Interviewer: What surface of the target does this binder cover?

Designer: The target is a bacterial protein with an Activator of Hsp90 ATPase homologue 1/2-like C-terminal domain. The 70-residue minibinder covers helices bearing aromatic side chains, neighbouring strand residues and an acidic loop. All structures and binding effects here are computed predictions, not laboratory measurements.

Interviewer: The target sequence is: MTTKDPNITAAIDGEPVAATLDPAADGYTLTMERQLDHPVDLVWAMLTDPAQLERWSPIVPDRALDSTGPASSRENPDDEPVDVEVLEVSAPTLLVHRWGPHRLTWRLTEEGDGTRLRLEHWFAERAEAPSFGAGWHVCFGGLTAALAHQEVGRAVGPLAMDYGWEQLHTRYADLLGAPTHAG

The starting binder is: MIKLNFTEEEKKEIRRYIRRYKGISLMGMKFGDGYIFLEPKINHTIVKYFDKDGNLVKEEVFTKEEIAKD

Predicted complex (target, then binder):
């Protein structure tokens, strides 16, 4: 009964593998976009409100991400806290925050009755791009399902393997041309 | 079912990976012929290895002391 959530699966399968990867300062920025059939204020809550974030996101902050300053992400009391300090925010269209040694920029634009969401994820190592592409693809499936349904499953971390993360990783590696790490 | 342990050579690579990610747990990484995922905790990191067929075949706890080795 805790197997795959079919609403998350449908959302993942409904989106093409698409992203861009660009050099940026001393690293790389991965850009991904989604068209969401929901108003901008609802999508903004999904990015900033801890109660909403815990439904779909690997980031569960200790406060709303609606003002600049320190913030820390922790799903469970025994988890290592992750730095998610808010660097810039302009509700409901722009949120910039840390994610450990990385940086995330979320941009929302109203498009008709819906919202265009754009993620720009900065990181240092080019070879990691396919993993982030696959990871966010799965998590955005969770976001899409959470926007449409009161009850949703979880698809973060190793649970992503139940949602085809391996195949997505291969497809993002092909798209972006980035080599993967070997052990 | 017996889960296999990582070799010392594999552990060296995994320790660098854990330190680079600094608690980020979203993403897996290609590792050998399969993939690893990290679950960072306050005093340790759980590392899970999935083979090319998606089976979880290695799982090991890396203590804070182990992670600090170079």
């Amino acid at each position: 009964m805790t197997t795959k959530d079919p609403n998350i699966t449908a959302a993942i399968d409904g989106e093409p593998v698409a992203a861009t990867l660009d050099p940026a300062a001393d690293g790389y920025t991965l850009t991904m976009e989604r068209q969401l059939d929901h108003p901008v204020d609802l999508v903004w809550a999904m990015l900033t409100d801890p109660a909403q974030l815990e439904r779909w996101s690997p980031i569960v902050p200790d406060r709303a991400l609606d003002s600049t300053g320190p913030a820390s992400s922790r799903e469970n009391p025994d988890d290592e806290p992750v730095d998610v300090e808010v660097l810039e925010v302009s509700a409901p269209t722009l949120l910039v925050h840390r994610w450990g040694p990385h940086r995330l920029t979320w941009r929302l634009t109203e498009e008709g009755d819906g919202t265009r969401l754009r993620l720009e994820h900065w990181f240092a190592e080019r070879a990691e791009a396919p993993s982030f592409g696959a990871g966010w693809h799965v998590c955005f499936g969770g976001l899409t399902a959470a926007l449409a349904h009161q009850e949703v499953g979880r698809a973060v971390g190793p649970l992503a393997m139940d949602y085809g993360w391996e195949q997505l990783h291969t497809r993002y590696a092909d798209l972006l041309g980035a080599p993967t790490h070997a052990g | 079912m017996i889960k296999l342990n990582f070799t010392e050579e594999e552990k060296k690579e995994i320790r660098r990976y854990i330190r680079r990610y600094k608690g980020i747990s979203l993403m897996g990484m290609k590792f050998g012929d399969g993939y690893i995922f990290l679950e960072p905790k306050i005093n340790h990191t759980i590392v899970k290895y999935f083979d090319k067929d998606g089976n979880l075949v290695k799982e090991e706890v890396f203590t804070k002391e182990e992670i600090a080795k170079d």

What does F37W do, in the binder's first strand?

Designer: Predicted affinity increases. Phe37 lies against the target's Gly157, Pro158, Met161 and Trp165. Tryptophan keeps those neighbours and reaches Ala160, while binder Met27 picks up target Glu128. The larger ring probably covers this nonpolar patch more fully. This mutant becomes the current lead.

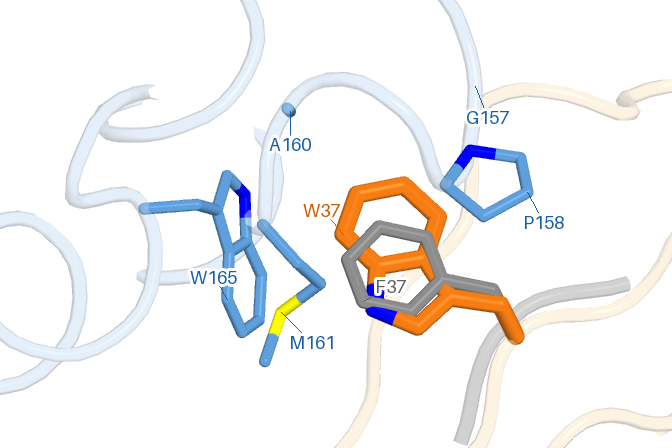
F37W beside Gly157, Pro158, Ala160, Met161 and Trp165, with the old side chain gray, the new one orange and target residues blue. Each close-up shows one of several predicted models, with close polar atoms joined by dashes; a bond that most other predictions lack is treated as absent in the text.

Interviewer: What about D53E, in a loop?

Designer: Predicted affinity holds steady. Either acid only grazes the target's Glu166, so the extra length finds no useful partner. Asp53 stays.

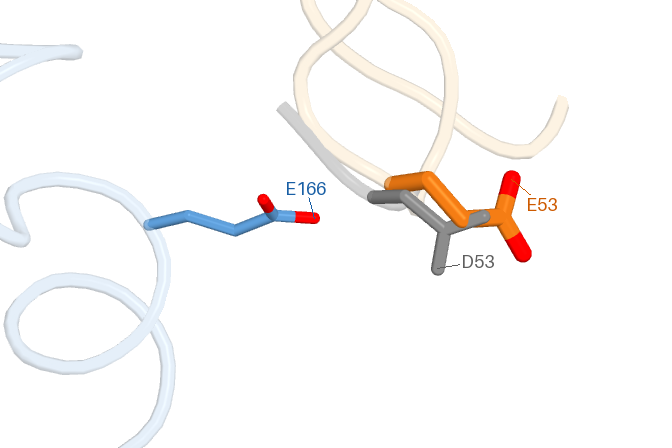
D53E near the target's Glu166.

Interviewer: And P40N, in the first strand?

Designer: The prediction is essentially unchanged. Both residues hydrogen-bond to the target's Glu80, backbone to backbone, which may explain the tolerance. Binder Leu26 loses target Cys139 without evident cost. Pro40 stays.

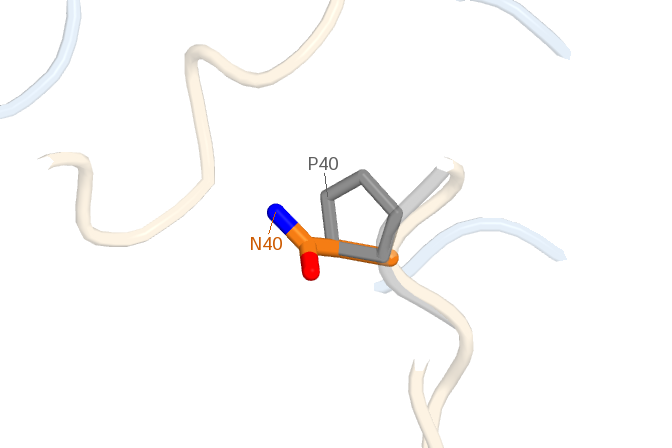
P40N, with no target residue close enough to be drawn.

Interviewer: How does K52R fare?

Designer: There is no predicted gain or loss. Arginine could in principle pair with the target's Glu166, but like lysine it only brushes it from this loop. It is not kept.

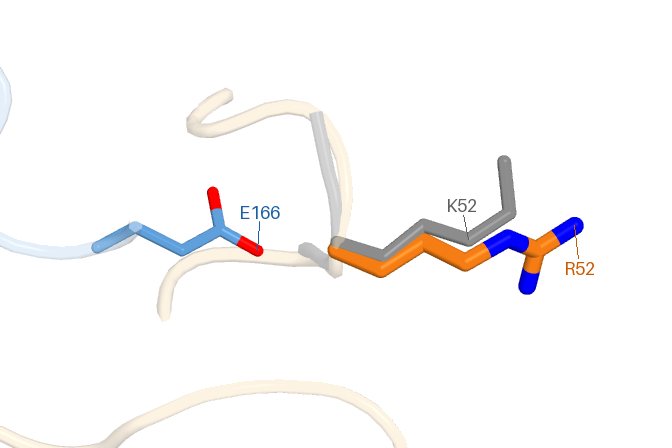
K52R near the target's Glu166.

Interviewer: And the same substitution in another loop, K22R?

Designer: Predicted affinity stays level, so Lys22 remains. The lysine skims the target's Glu80 and Pro101, while arginine makes no lasting contact. Such light touches seem to matter little.

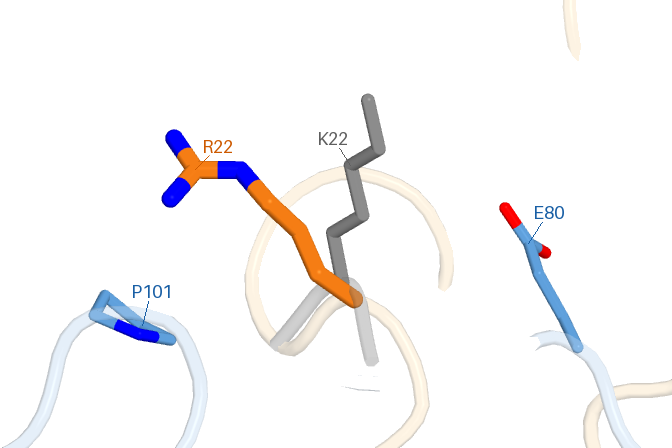
K22R near the target's Glu80 and Pro101.

Interviewer: What happens with Y35A, in the first strand?

Designer: Predicted affinity is about the same. Tyr35 rests against the target's Trp165, Glu166 and His169, whereas alanine meets Met161. Binder Leu26, Met27 and Lys48 also shed contacts, but Lys30 gains a salt bridge to target Glu166, which may compensate. The current lead keeps tyrosine.

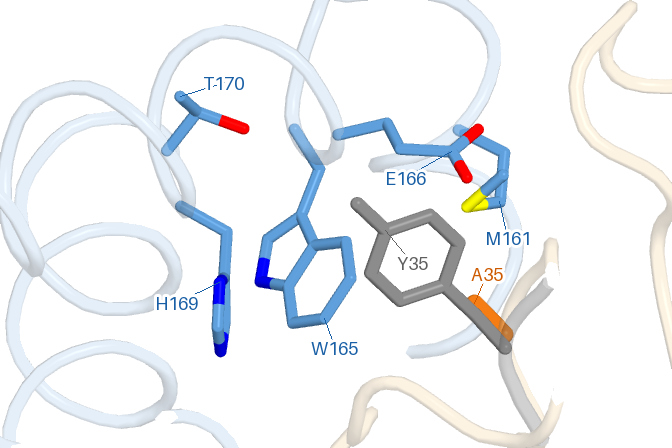
Y35A with the target's Met161, Trp165, Glu166, His169 and Thr170.

Interviewer: What about two loop substitutions together, K30R/G54L?

Designer: They bring a predicted loss and are dropped. Arg30, like lysine, only grazes the target's C-terminal tail, and it also brushes His169. Leu54 trades glycine's backbone hydrogen bond to target Glu166 for a nonpolar contact, and contacts shift around binder Ile24, Leu26 and Lys48. The missing bond could matter, but neither substitution can be blamed alone.

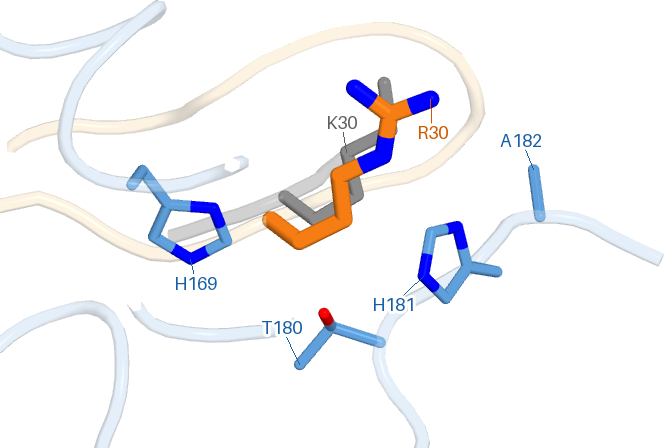
K30R near the target's His169, Thr180, His181 and Ala182.

Interviewer: What does F50M do, in the second strand?

Designer: Predicted affinity decreases. Phe50 spans the target's Pro158 and Met161, but methionine holds only Met161. Binder Lys48 also loses Pro158, and Trp37 loses Ala160. A flat ring probably supports this cluster better than a flexible chain, so Phe50 stays.

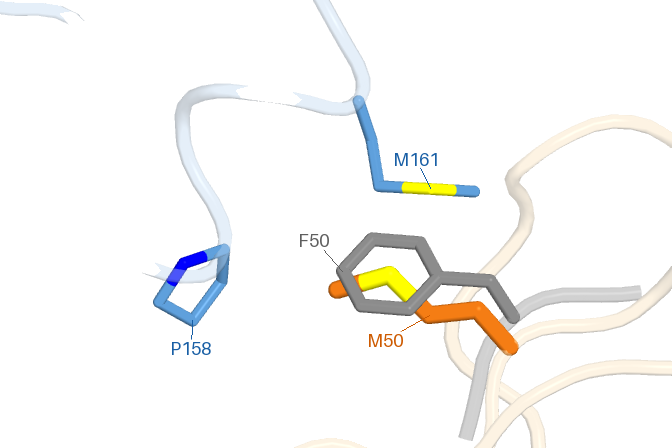
F50M beside the target's Pro158 and Met161.

Interviewer: And K30I by itself?

Designer: It makes no real difference to predicted affinity and is not adopted. Isoleucine sits more firmly against the target's His169, Thr180 and His181, yet binder Leu26 loses target Pro58, Trp99 and Cys139. Gains and losses may cancel.

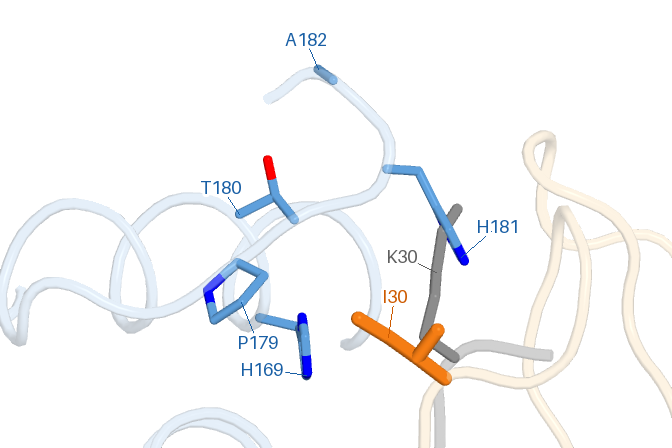
K30I with the target's His169, Pro179, Thr180, His181 and Ala182.

Interviewer: How does S25P/G32I, both in loops, turn out?

Designer: It gives a predicted gain and becomes the current lead. Ser25 hydrogen-bonds to the target's Glu75; proline instead nestles against Trp99 and His102, as binder Ile24 and Leu26 leave Trp99. Gly32 grazes target Gly183, while Ile32 has no stable partner. Proline suits aromatic neighbours and may stiffen the loop, but the credit belongs to the pair.

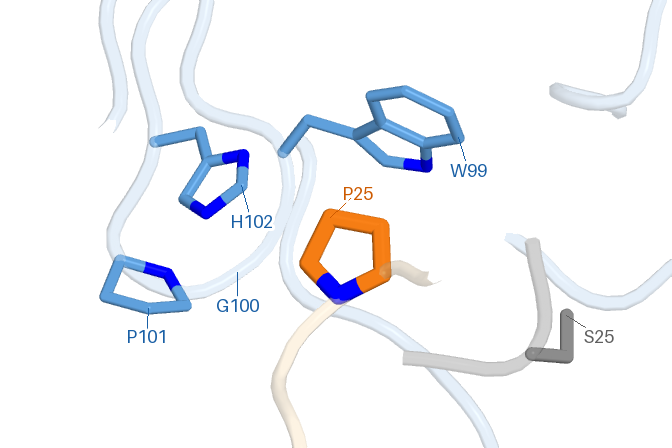
S25P, with the old binder laid onto the new pose, beside the target's Trp99, Gly100, Pro101 and His102.

Interviewer: What about G28V, in the same loop as Pro25?

Designer: The predicted loss is large. Gly28 makes a backbone hydrogen bond to the target's Ser131. Valine loses it and meets Trp165 instead, while binder Ile24 leaves target Pro101 and Met27 leaves Phe132. New contacts from binder Leu26 and Lys41 do not rescue it. A branched side chain probably prevents the backbone's close approach, so glycine stays.

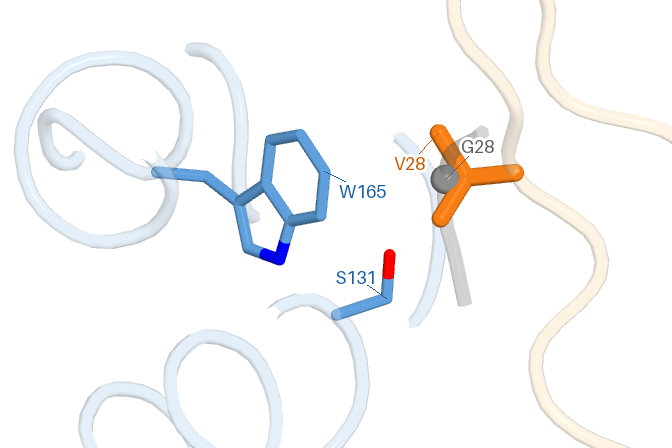
G28V with the target's Ser131 and Trp165.

Interviewer: And W37D, back in the first strand?

Designer: Predicted affinity decreases sharply, and the binder can no longer be placed reliably, so aspartate's contacts are unknown. A small, charged group is presumably a poor replacement for a ring covering the target's nonpolar patch around Pro158, Met161 and Trp165. Trp37 stays.

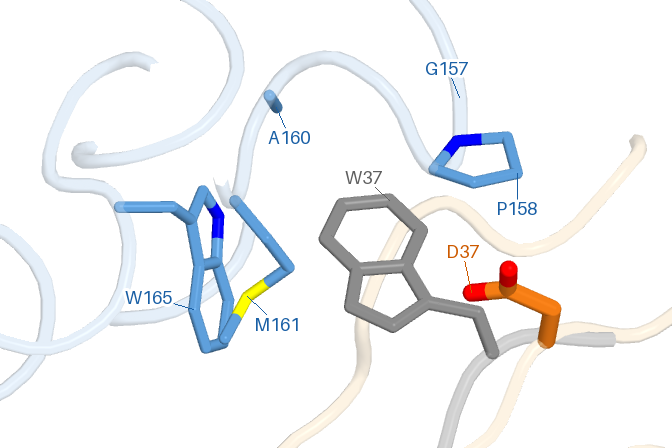
W37D with the target's Gly157, Pro158, Ala160, Met161 and Trp165.

Interviewer: What comes of the loop substitutions P25T/I42Y?

Designer: A predicted loss, so neither is kept. Threonine gives up proline's fit against the target's Trp99 and His102, only skimming Pro58, Trp99 and Gly157. Tyr42 retains the backbone hydrogen bond to target Asp78 but loses isoleucine's packing there. Binder Lys22 also loses a salt bridge to target Glu80. Either substitution could be responsible.

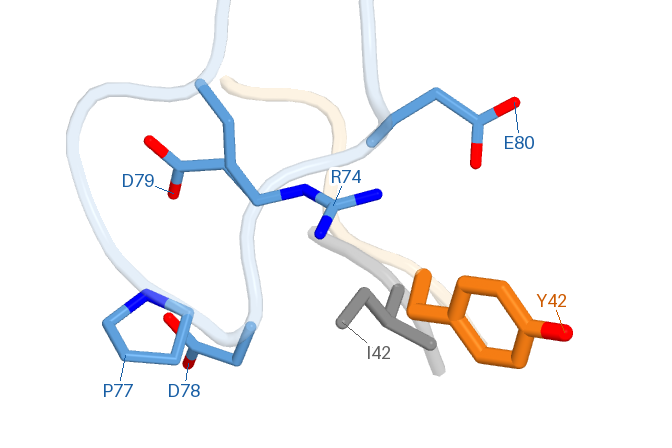
I42Y beside the target's Arg74, Pro77, Asp78, Asp79 and Glu80.

Interviewer: What does K64L do, in the second helix?

Designer: Predicted affinity increases, making this mutant the current lead. Neither residue has a persistent contact with the target. Binder Met27 gains target Trp136, but the contacts do not explain how position 64 helps.

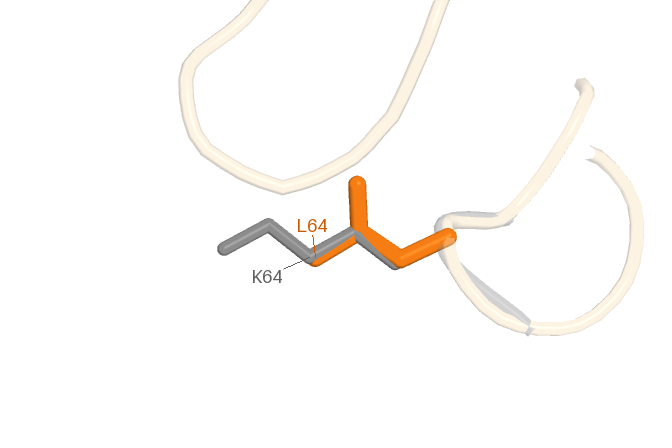
K64L, with no target residue close enough to be drawn.

Interviewer: And Y21F, in the first helix?

Designer: Predicted affinity decreases. Tyr21 hydrogen-bonds to the target's Glu128, whereas phenylalanine merely leans against it. Binder Pro25 also loses target His102, and Met27 loses Trp136. The hydroxyl probably helps anchor this region, so tyrosine remains.

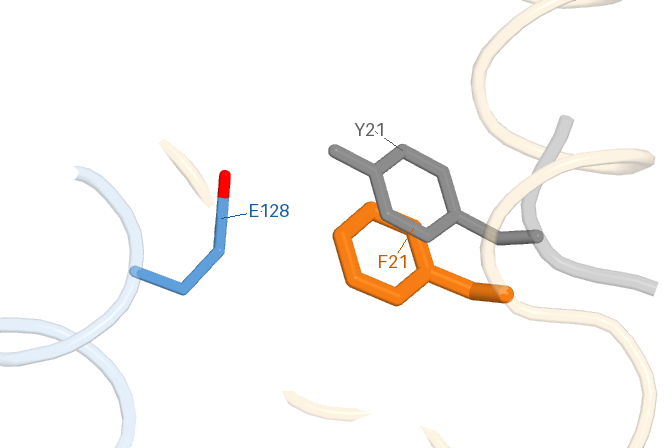
Y21F beside the target's Glu128.

Interviewer: How about I42L?

Designer: Predicted affinity is effectively unchanged. Leucine preserves both the backbone hydrogen bond and the packing with the target's Asp78, and adds Asp79. These similar side chains seem interchangeable here, and Ile42 stays.

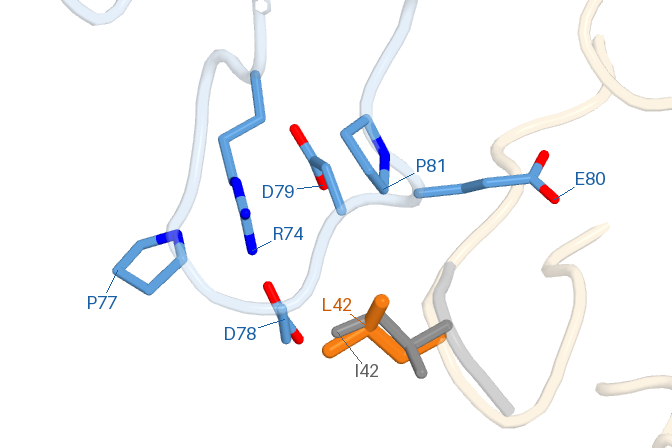
I42L with the target's Arg74, Pro77, Asp78, Asp79, Glu80 and Pro81.

Interviewer: Which design is best overall?

Designer: The one carrying S25P/G32I/F37W/K64L. It has a confidently modelled interface and a large predicted gain over the start.

Its sequence is: MIKLNFTEEEKKEIRRYIRRYKGIPLMGMKFIDGYIWLEPKINHTIVKYFDKDGNLVKEEVFTLEEIAKD

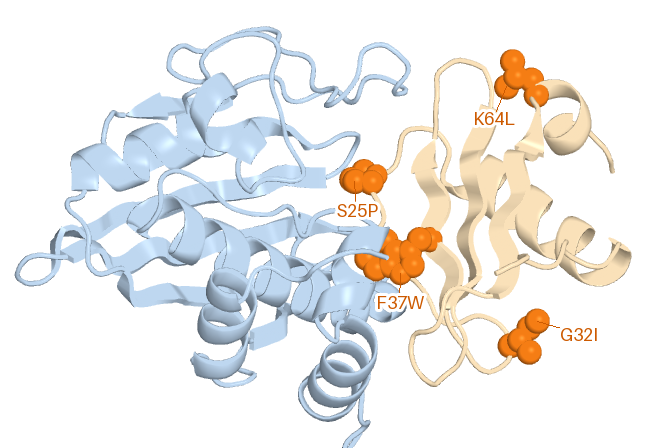
The whole final complex, with the target pale blue, the binder pale orange and side chains that differ from the start as orange spheres.

Interviewer: So what does this target want from a binder?

Designer: The predictions favor aromatic rings over the target's Pro158 and Met161: tryptophan at binder position 37 and phenylalanine at 50. They favor glycine at 28, bonding through its backbone to target Ser131, and tyrosine at 21, offering a hydroxyl to Glu128. Binder Pro25 against target Trp99 and His102 is favored together with Ile32, and Leu64 helps for unclear reasons.

Binder Met27 covers the target's Phe132, Gly135 and Trp136, and Lys41 pairs with Asp78 and Asp79, though neither is varied here. Positions 40 and 42 grip that acidic loop through their backbones and tolerate some change. The substitutions to avoid, according to the predictions, are above all an acid at 37 or a branched side chain at 28, followed by removing the ring at 50 or the hydroxyl at 21.